# Shaping a nanobody against a DUF1844 protein

The starting design is a nanobody with no reliably predicted position on its target, a DUF1844 domain-containing protein from Nitrospirota.

Starting design: QVQLVESGGGVVQAGGSLRLSCAASGSGFIIPRMAWYRQAPGNVRRLVAAISQSGGSTNYEDSVRGRFTISRDNAENTVSLQMNSLKPEDTAIYYCNVKVIDFAEGKRGDSWGQGTQVTVSS

Target: MAESDAAHQAPAFPVTFSSFVISLGSSSLMLMGEKLDPQQQAVPVNLPQAKEIIDLLSVLEEKTKGNLTSEEQTVLRDMLYALRMKYVSLSSGK

Predicted starting complex, target first:
Amino acid sequence: MAESDAAHQAPAFPVTFSSFVISLGSSSLMLMGEKLDPQQQAVPVNLPQAKEIIDLLSVLEEKTKGNLTSEEQTVLRDMLYALRMKYVSLSSGK
Amino acid sequence: QVQLVESGGGVVQAGGSLRLSCAASGSGFIIPRMAWYRQAPGNVRRLVAAISQSGGSTNYEDSVRGRFTISRDNAENTVSLQMNSLKPEDTAIYYCNVKVIDFAEGKRGDSWGQGTQVTVSS
């Protein structure tokens, strides 16, 4: 029942830069058709919205330049690469 | 959670070649880095070769540079190590390693294969 599902909403994770980037990245991947949890209901593909998240992360990369730990920089760079490659694949390989 | 399956090890004469393969399967992650490590008897596990997601950033241990080639197939999530001109000192257990970004845990993670024996006889 819907009340039971709402009661199972997990509390927000502690916010770190890396977990924030990973959260945004997972949202973009789901909008590009990735099924990140096998039990999760599929969301409709929405390439324009997925690209908006990629653009947001790109703005964050520029605005945080010189201000990230090595770990944070690696997570952001790796995530952006994965998202951009998925996006290009879907937008050109159709 | 990523699952790794290694193959391609075995016994070969010095000067010969082997190709190691490791396929990563599962869901809920991306794999920014794949690598091969090796461990000879009585020694620590050491990096042999690593490759980035783009394939344009590779790193090799000095002793294998020019003889080993690492490659990856992102569509199959497979990393391979072509080992040419093998020497007895290349004898070791070779381990597949992947660095992941795990969406369920919201952080980076690390995963290892069970290892495959490579033996180079003189």
């Amino acid at each position: 029942m819907a009340e039971s599902d709402a009661a199972h909403q997990a509390p927000a994770f502690p916010v770190t830069f890396s977990s924030f980037v990973i959260s945004l990245g997972s949202s973009s991947l789901m909008l590009m058709g990735e099924k990140l949890d096998p039990q999760q209901q599929a969301v409709p593909v929405n390439l324009p919205q997925a690209k908006e998240i990629i653009d947001l992360l790109s703005v964050l990369e520029e605005k945080t330049k010189g201000n990230l730990t090595s770990e944070e920089q690696t997570v952001l760079r790796d995530m952006l690469y994965a998202l951009r490659m998925k996006y290009v694949s879907l937008s050109s390989g159709k | 959670q990523v699952q790794l399956v290694e193959s391609g090890g075995g016994v070969v004469q010095a000067g010969g070649s082997l190709r190691l393969s490791c396929a990563a399967s599962g869901s809920g992650f991306i794999i920014p880095r794949m690598a091969w490590y090796r461990q000879a008897p009585g020694n620590v596990r050491r990096l042999v070769a690593a490759i980035s997601q783009s394939g344009g950033s590779t790193n090799y241990e000095d002793s294998v540079r020019g003889r080993f080639t690492i490659s990856r197939d992102n569509a199959e999530n497979t990393v391979s190590l072509q080992m040419n001109s093998l020497k007895p000192e290349d004898t070791a257990i070779y381990y597949c390693n992947v660095k992941v970004i795990d969406f369920a845990e919201g952080k980076r993670g690390d995963s290892w294969g069970q290892g495959t024996q490579v033996t180079v006889s003189s």

All structures and binding outcomes here are computed rather than measured. Numbering is sequential along each chain, and residues belong to the nanobody unless marked as the target's. CDR1, CDR2 and CDR3 are its binding loops.

## Variant 1

What do the CDR3 mutations I101L and R108Y do?

Result: Predicted affinity decreases relative to the start. Leucine moves a side-chain branch, and tyrosine replaces a positive charge with an aromatic ring. Neither design docks convincingly, so contacts cannot explain the difference.

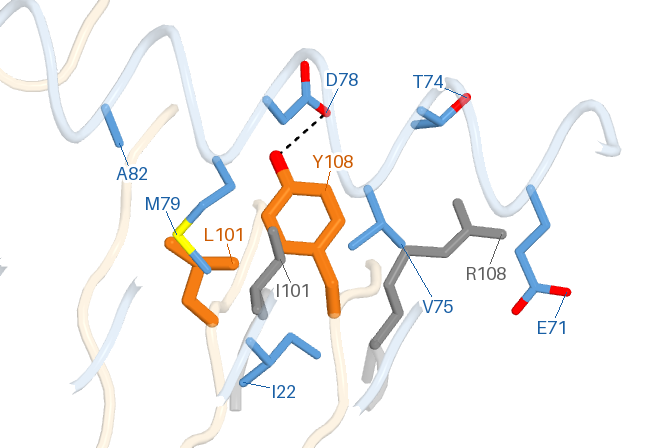
I101L and R108Y, with old side chains gray, new ones orange, and target residues including I22, V75 and D78 blue. In every panel, a dashed line is a polar contact in that particular model; the discussion ignores those that don't recur across predictions.

## Variant 2

How does the starting design respond to I101A, D102E and F103V in CDR3?

Result: The variant is inferior by the score. Two hydrophobic side chains shrink and an acidic one lengthens, but the placement stays too uncertain to show a cause.

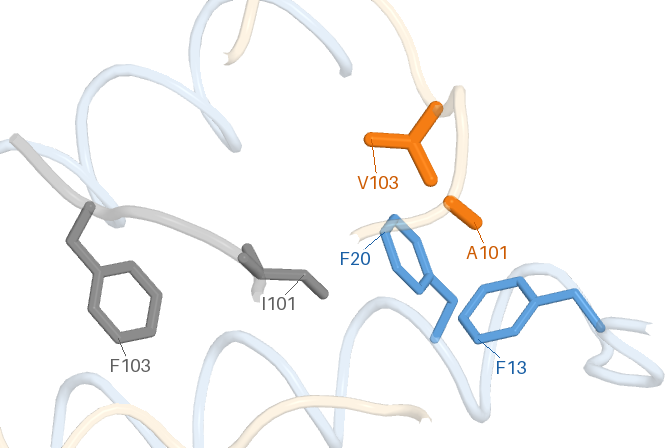
F103V and I101A with target F13 and F20, the old binder overlaid on the new pose.

## Variant 3

What follows from G55P in CDR2?

Result: Predicted affinity increases, making this the running best. The nanobody now takes a definite position, although P55 only grazes target Y81. Proline restricts a backbone that glycine leaves flexible, so the benefit may come from loop shape.

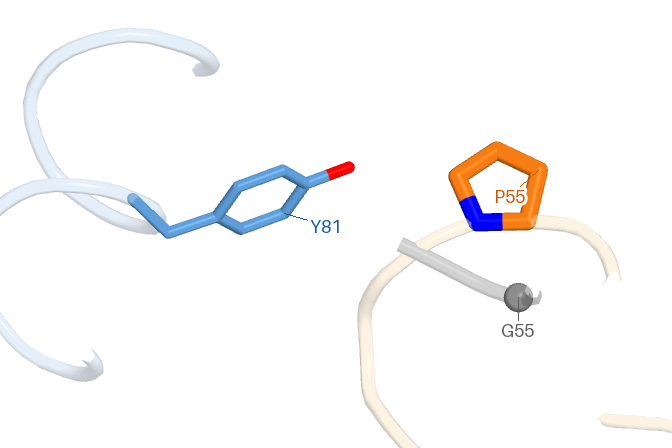
G55P with target Y81.

## Variant 4

With P55 in place, what do V100I and I101L in CDR3 change?

Result: The pair is superior by the score and is carried forward. Position 100 makes no stable target contact before or after. I101 lay against target I22 and M79, whereas L101 meets target V75 and M79, and F103 loses its contact with target M79. Leucine may fit this hydrophobic patch better, but neither mutation is tested alone.

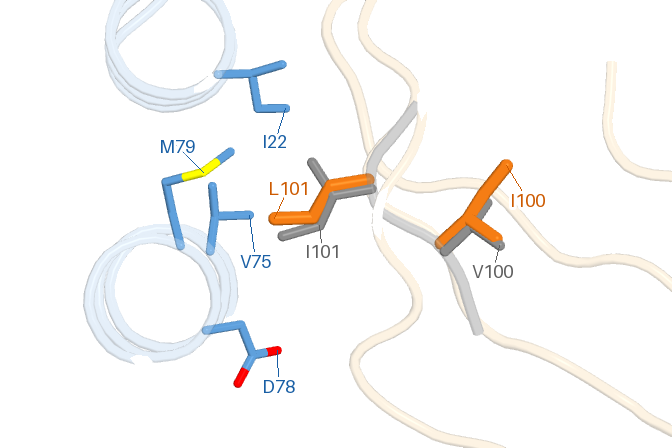
I101L and V100I with target I22, V75, D78 and M79.

## Variant 5

What happens when CDR3 takes F103L, A104V and R108Y?

Result: Predicted affinity increases, and all three join the running best. L103 keeps phenylalanine's contacts with target I22 and L36 but drops target S26 and L29. V104 brushes target L36 as well as F13. Where R108 rested on target E71 and V75, Y108 rests on target T74 and V75 and hydrogen-bonds to target D78. A ring bearing a hydroxyl plausibly suits this partly polar helix.

Elsewhere, I30 gains contact with target D78, and Q53 with target A82. L101 leaves target V75 and M79, and the backbone hydrogen bond from G28 moves from target L36 to K35. No single mutation can be credited.

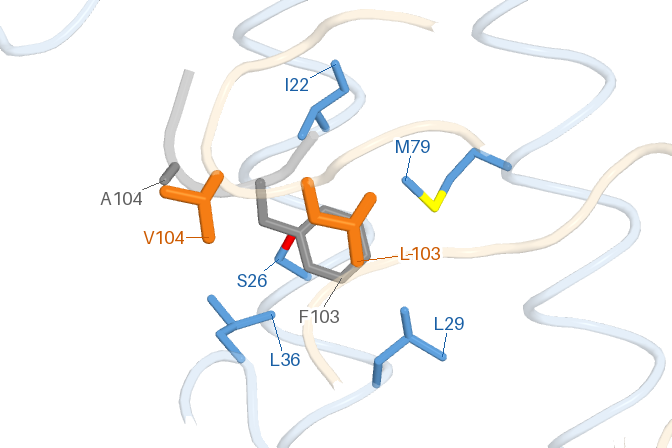
F103L and A104V with target I22, S26, L29, L36 and M79.

## Variant 6

How do S27E in CDR1 and Q53R in CDR2 fare?

Result: They are far inferior by the score, and no dependable pose remains. S27 skimmed the target's K35–P38 loop, while Q53 lay against target Y81 and A82 and hydrogen-bonded to the backbone of target D78 and A82. Longer, charged arginine may not reproduce those bonds, though glutamate could also be responsible.

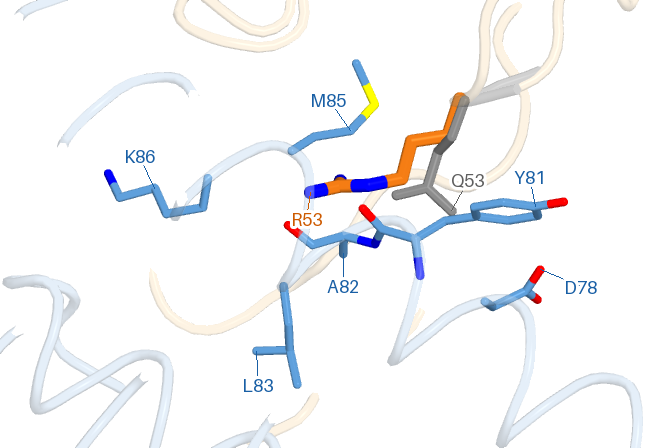
Q53R overlaid on the earlier pose, with target D78, Y81 and A82.

## Variant 7

What is the effect of G28L and P32L in CDR1?

Result: Predicted affinity decreases sharply, and the placement becomes uncertain. G28 bonded to the backbone of target K35, and P32 sat against target D78. Replacing flexible glycine and rigid proline may disturb the loop shape behind both contacts.

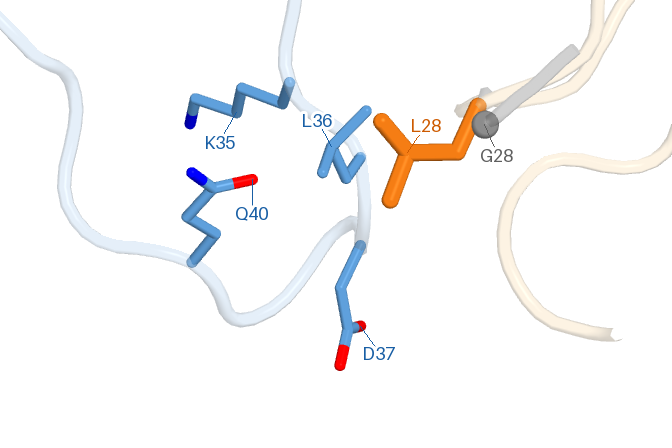
G28L overlaid on the earlier pose, with target K35, L36 and D37.

## Variant 8

What comes of S27D in CDR1 with L103E in CDR3?

Result: This variant is far inferior by the score and finds no settled position. Both mutations add negative charge, one beside the target loop and one where L103 met target I22 and L36. Burying a carboxylate against those hydrophobic residues is probably costly.

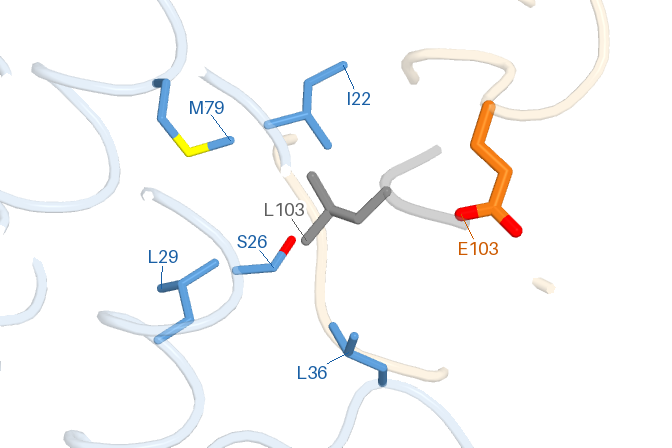
L103E overlaid on the earlier pose, with target I22, L29 and L36.

## Variant 9

What about S27Y and I30E in CDR1, with Y108S in CDR3?

Result: A large decrease in predicted affinity follows, and the pose shifts. Y27 rests on target P38, but E30 only grazes target L29 and A82, where I30 nestled against target D78, M79 and A82. S108 holds none of tyrosine's contacts, and Q53 and L103 lose some of theirs. Lost hydrophobic packing is a likely contributor.

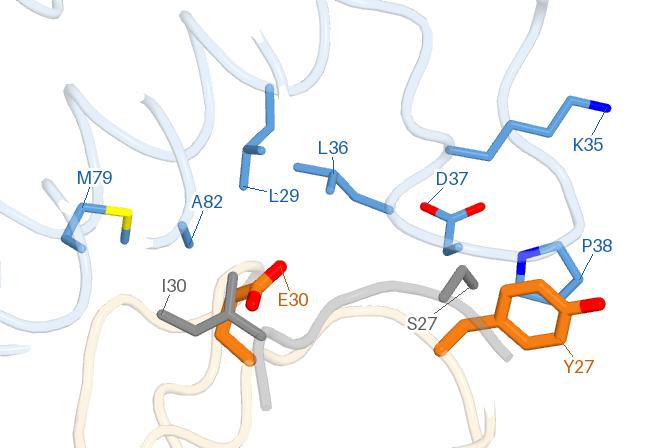
I30E and S27Y with target L29, P38, M79 and A82.

## Variant 10

How do I30S in CDR1 and G106Q in CDR3 compare with the running best?

Result: By the score they are far inferior, with no reliable docking. Small, polar serine probably cannot fill isoleucine's place by target M79 and A82. Glutamine also adds bulk where G106 lightly touched target I22.

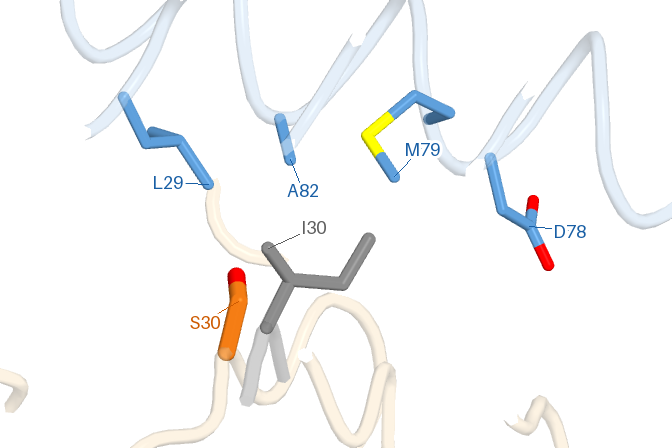
I30S with target L29, D78, M79 and A82.

## Variant 11

What do S27V and G28H in CDR1 do alongside Y108F in CDR3?

Result: Predicted affinity decreases greatly, leaving the pose unresolved. Phenylalanine lacks the hydroxyl that can hydrogen-bond to target D78, while valine and histidine may crowd the target loop around K35. These effects cannot be separated.

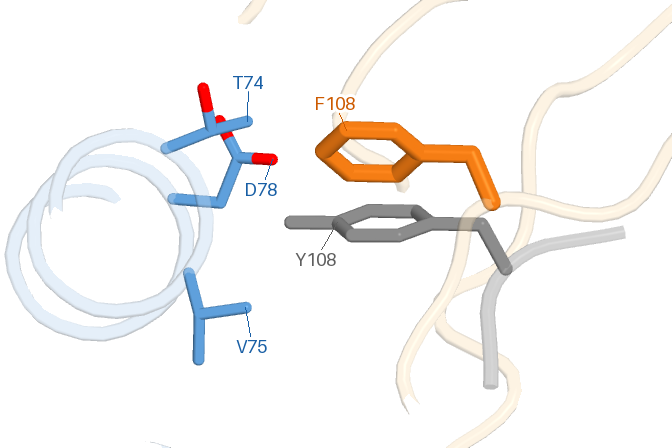
Y108F overlaid on the earlier pose, with target T74, V75 and D78.

## Variant 12

What does S27E in CDR1 do alone?

Result: The single mutation is far inferior by the score. Like serine, glutamate only skims the target loop, so local contacts explain little. L101 gains target V75, D78 and M79, but I30 loses target D78, Q53 its packing against target A82, and L103 target I22. A larger residue here may unsettle the wider interface.

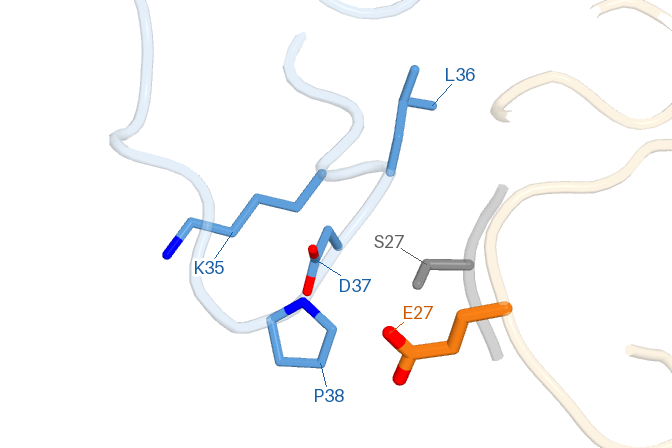
S27E with target K35, L36, D37 and P38.

## Variant 13

What if P55G in CDR2 and L103F in CDR3 restore two starting residues?

Result: Predicted affinity decreases steeply, and no clear pose emerges. P55 had no lasting target contact, while L103 met target I22 and L36. Since F103 allowed a definite pose in variants 3 and 4, losing proline's stiffness seems the likelier cause.

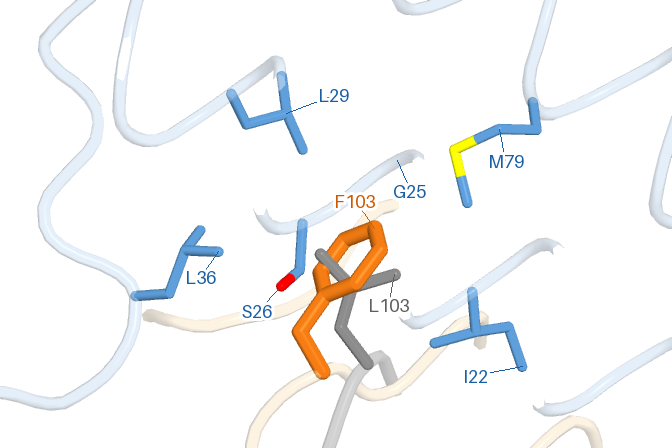
L103F with target I22, S26, L29 and L36.

## Variant 14

How does S27R in CDR1 perform with S54L in CDR2?

Result: The combination is far inferior by the score and cannot be placed with confidence. S27 bordered the target loop, and S54 sat against target Y81. Either site may lack room for a larger side chain.

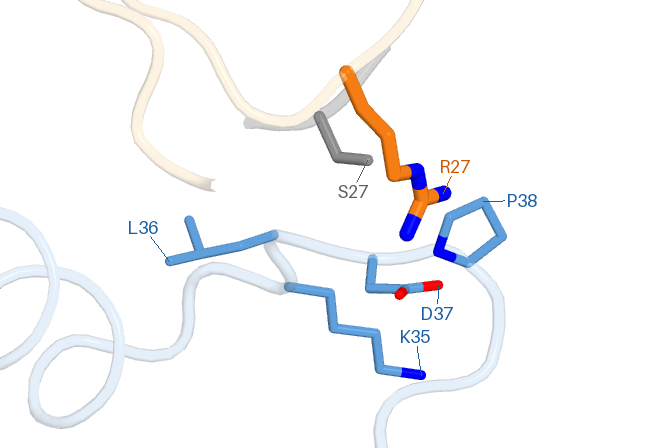
S27R with target K35, L36, D37 and P38.

## Variant 15

What follows from G28K and I30L in CDR1, plus G106M in CDR3?

Result: Predicted affinity decreases markedly, and the docking is uncertain. Long side chains replace glycines next to target K35 and I22, possibly distorting both binder loops. Leucine keeps position 30 hydrophobic, but its own effect is unknown.

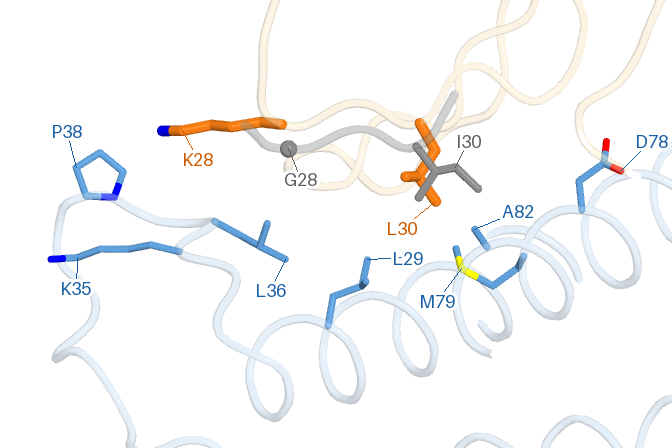
I30L and G28K with target K35, L36, D78, M79 and A82.

## Variant 16

What happens with the aromatic pair S27W and G28F in CDR1?

Result: It is far inferior by the score. W27 hydrogen-bonds to the backbone of target L36 and leans on target P38. F28 spreads across target S26, M30, E34, K35 and L36, without glycine's backbone bond. Meanwhile, I30 loses target M79, and L103 loses target I22 and L36. The new contacts apparently displace more valuable hydrophobic packing.

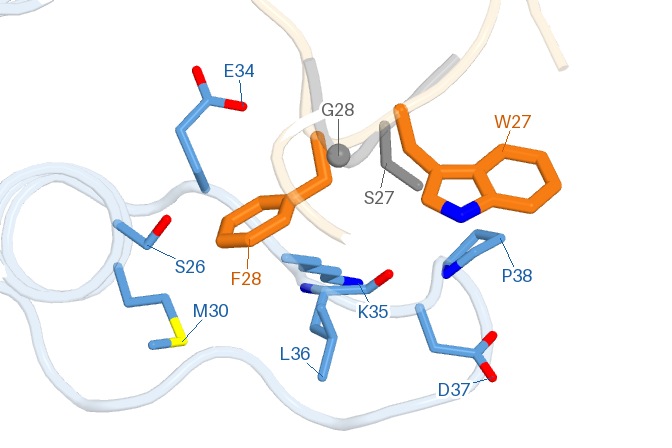
G28F and S27W with target S26, M30, K35, L36 and P38.

## What this target wants

The overall best is variant 5, carrying G55P, V100I, I101L, F103L, A104V and R108Y. It is far superior to the start by the score, with a confidently predicted interface.

Final design: QVQLVESGGGVVQAGGSLRLSCAASGSGFIIPRMAWYRQAPGNVRRLVAAISQSPGSTNYEDSVRGRFTISRDNAENTVSLQMNSLKPEDTAIYYCNVKILDLVEGKYGDSWGQGTQVTVSS

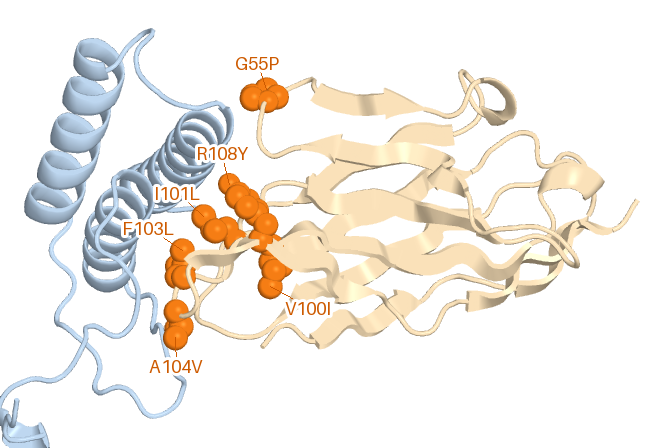
The final complex, with the target pale blue, the binder pale orange and side chains changed from the start as orange spheres.

The predictions favor aliphatic side chains on the target's hydrophobic surface: I30 against target M79 and A82, L101 against target I22, and L103 against target I22 and L36. Along the target's T74–A82 stretch, they favor residues that both pack and hydrogen-bond, namely Q53 and Y108, supported by P32 and S54. Proline at 55 appears to help through backbone shape.

Beside the target's K35–P38 loop, they favor small residues: serine at 27 and glycine at 28, with its backbone hydrogen bond. They argue against bulk or charge there, polar replacements at 30 or 103, and new contacts gained at the expense of existing packing, although most of this evidence comes from combined mutations.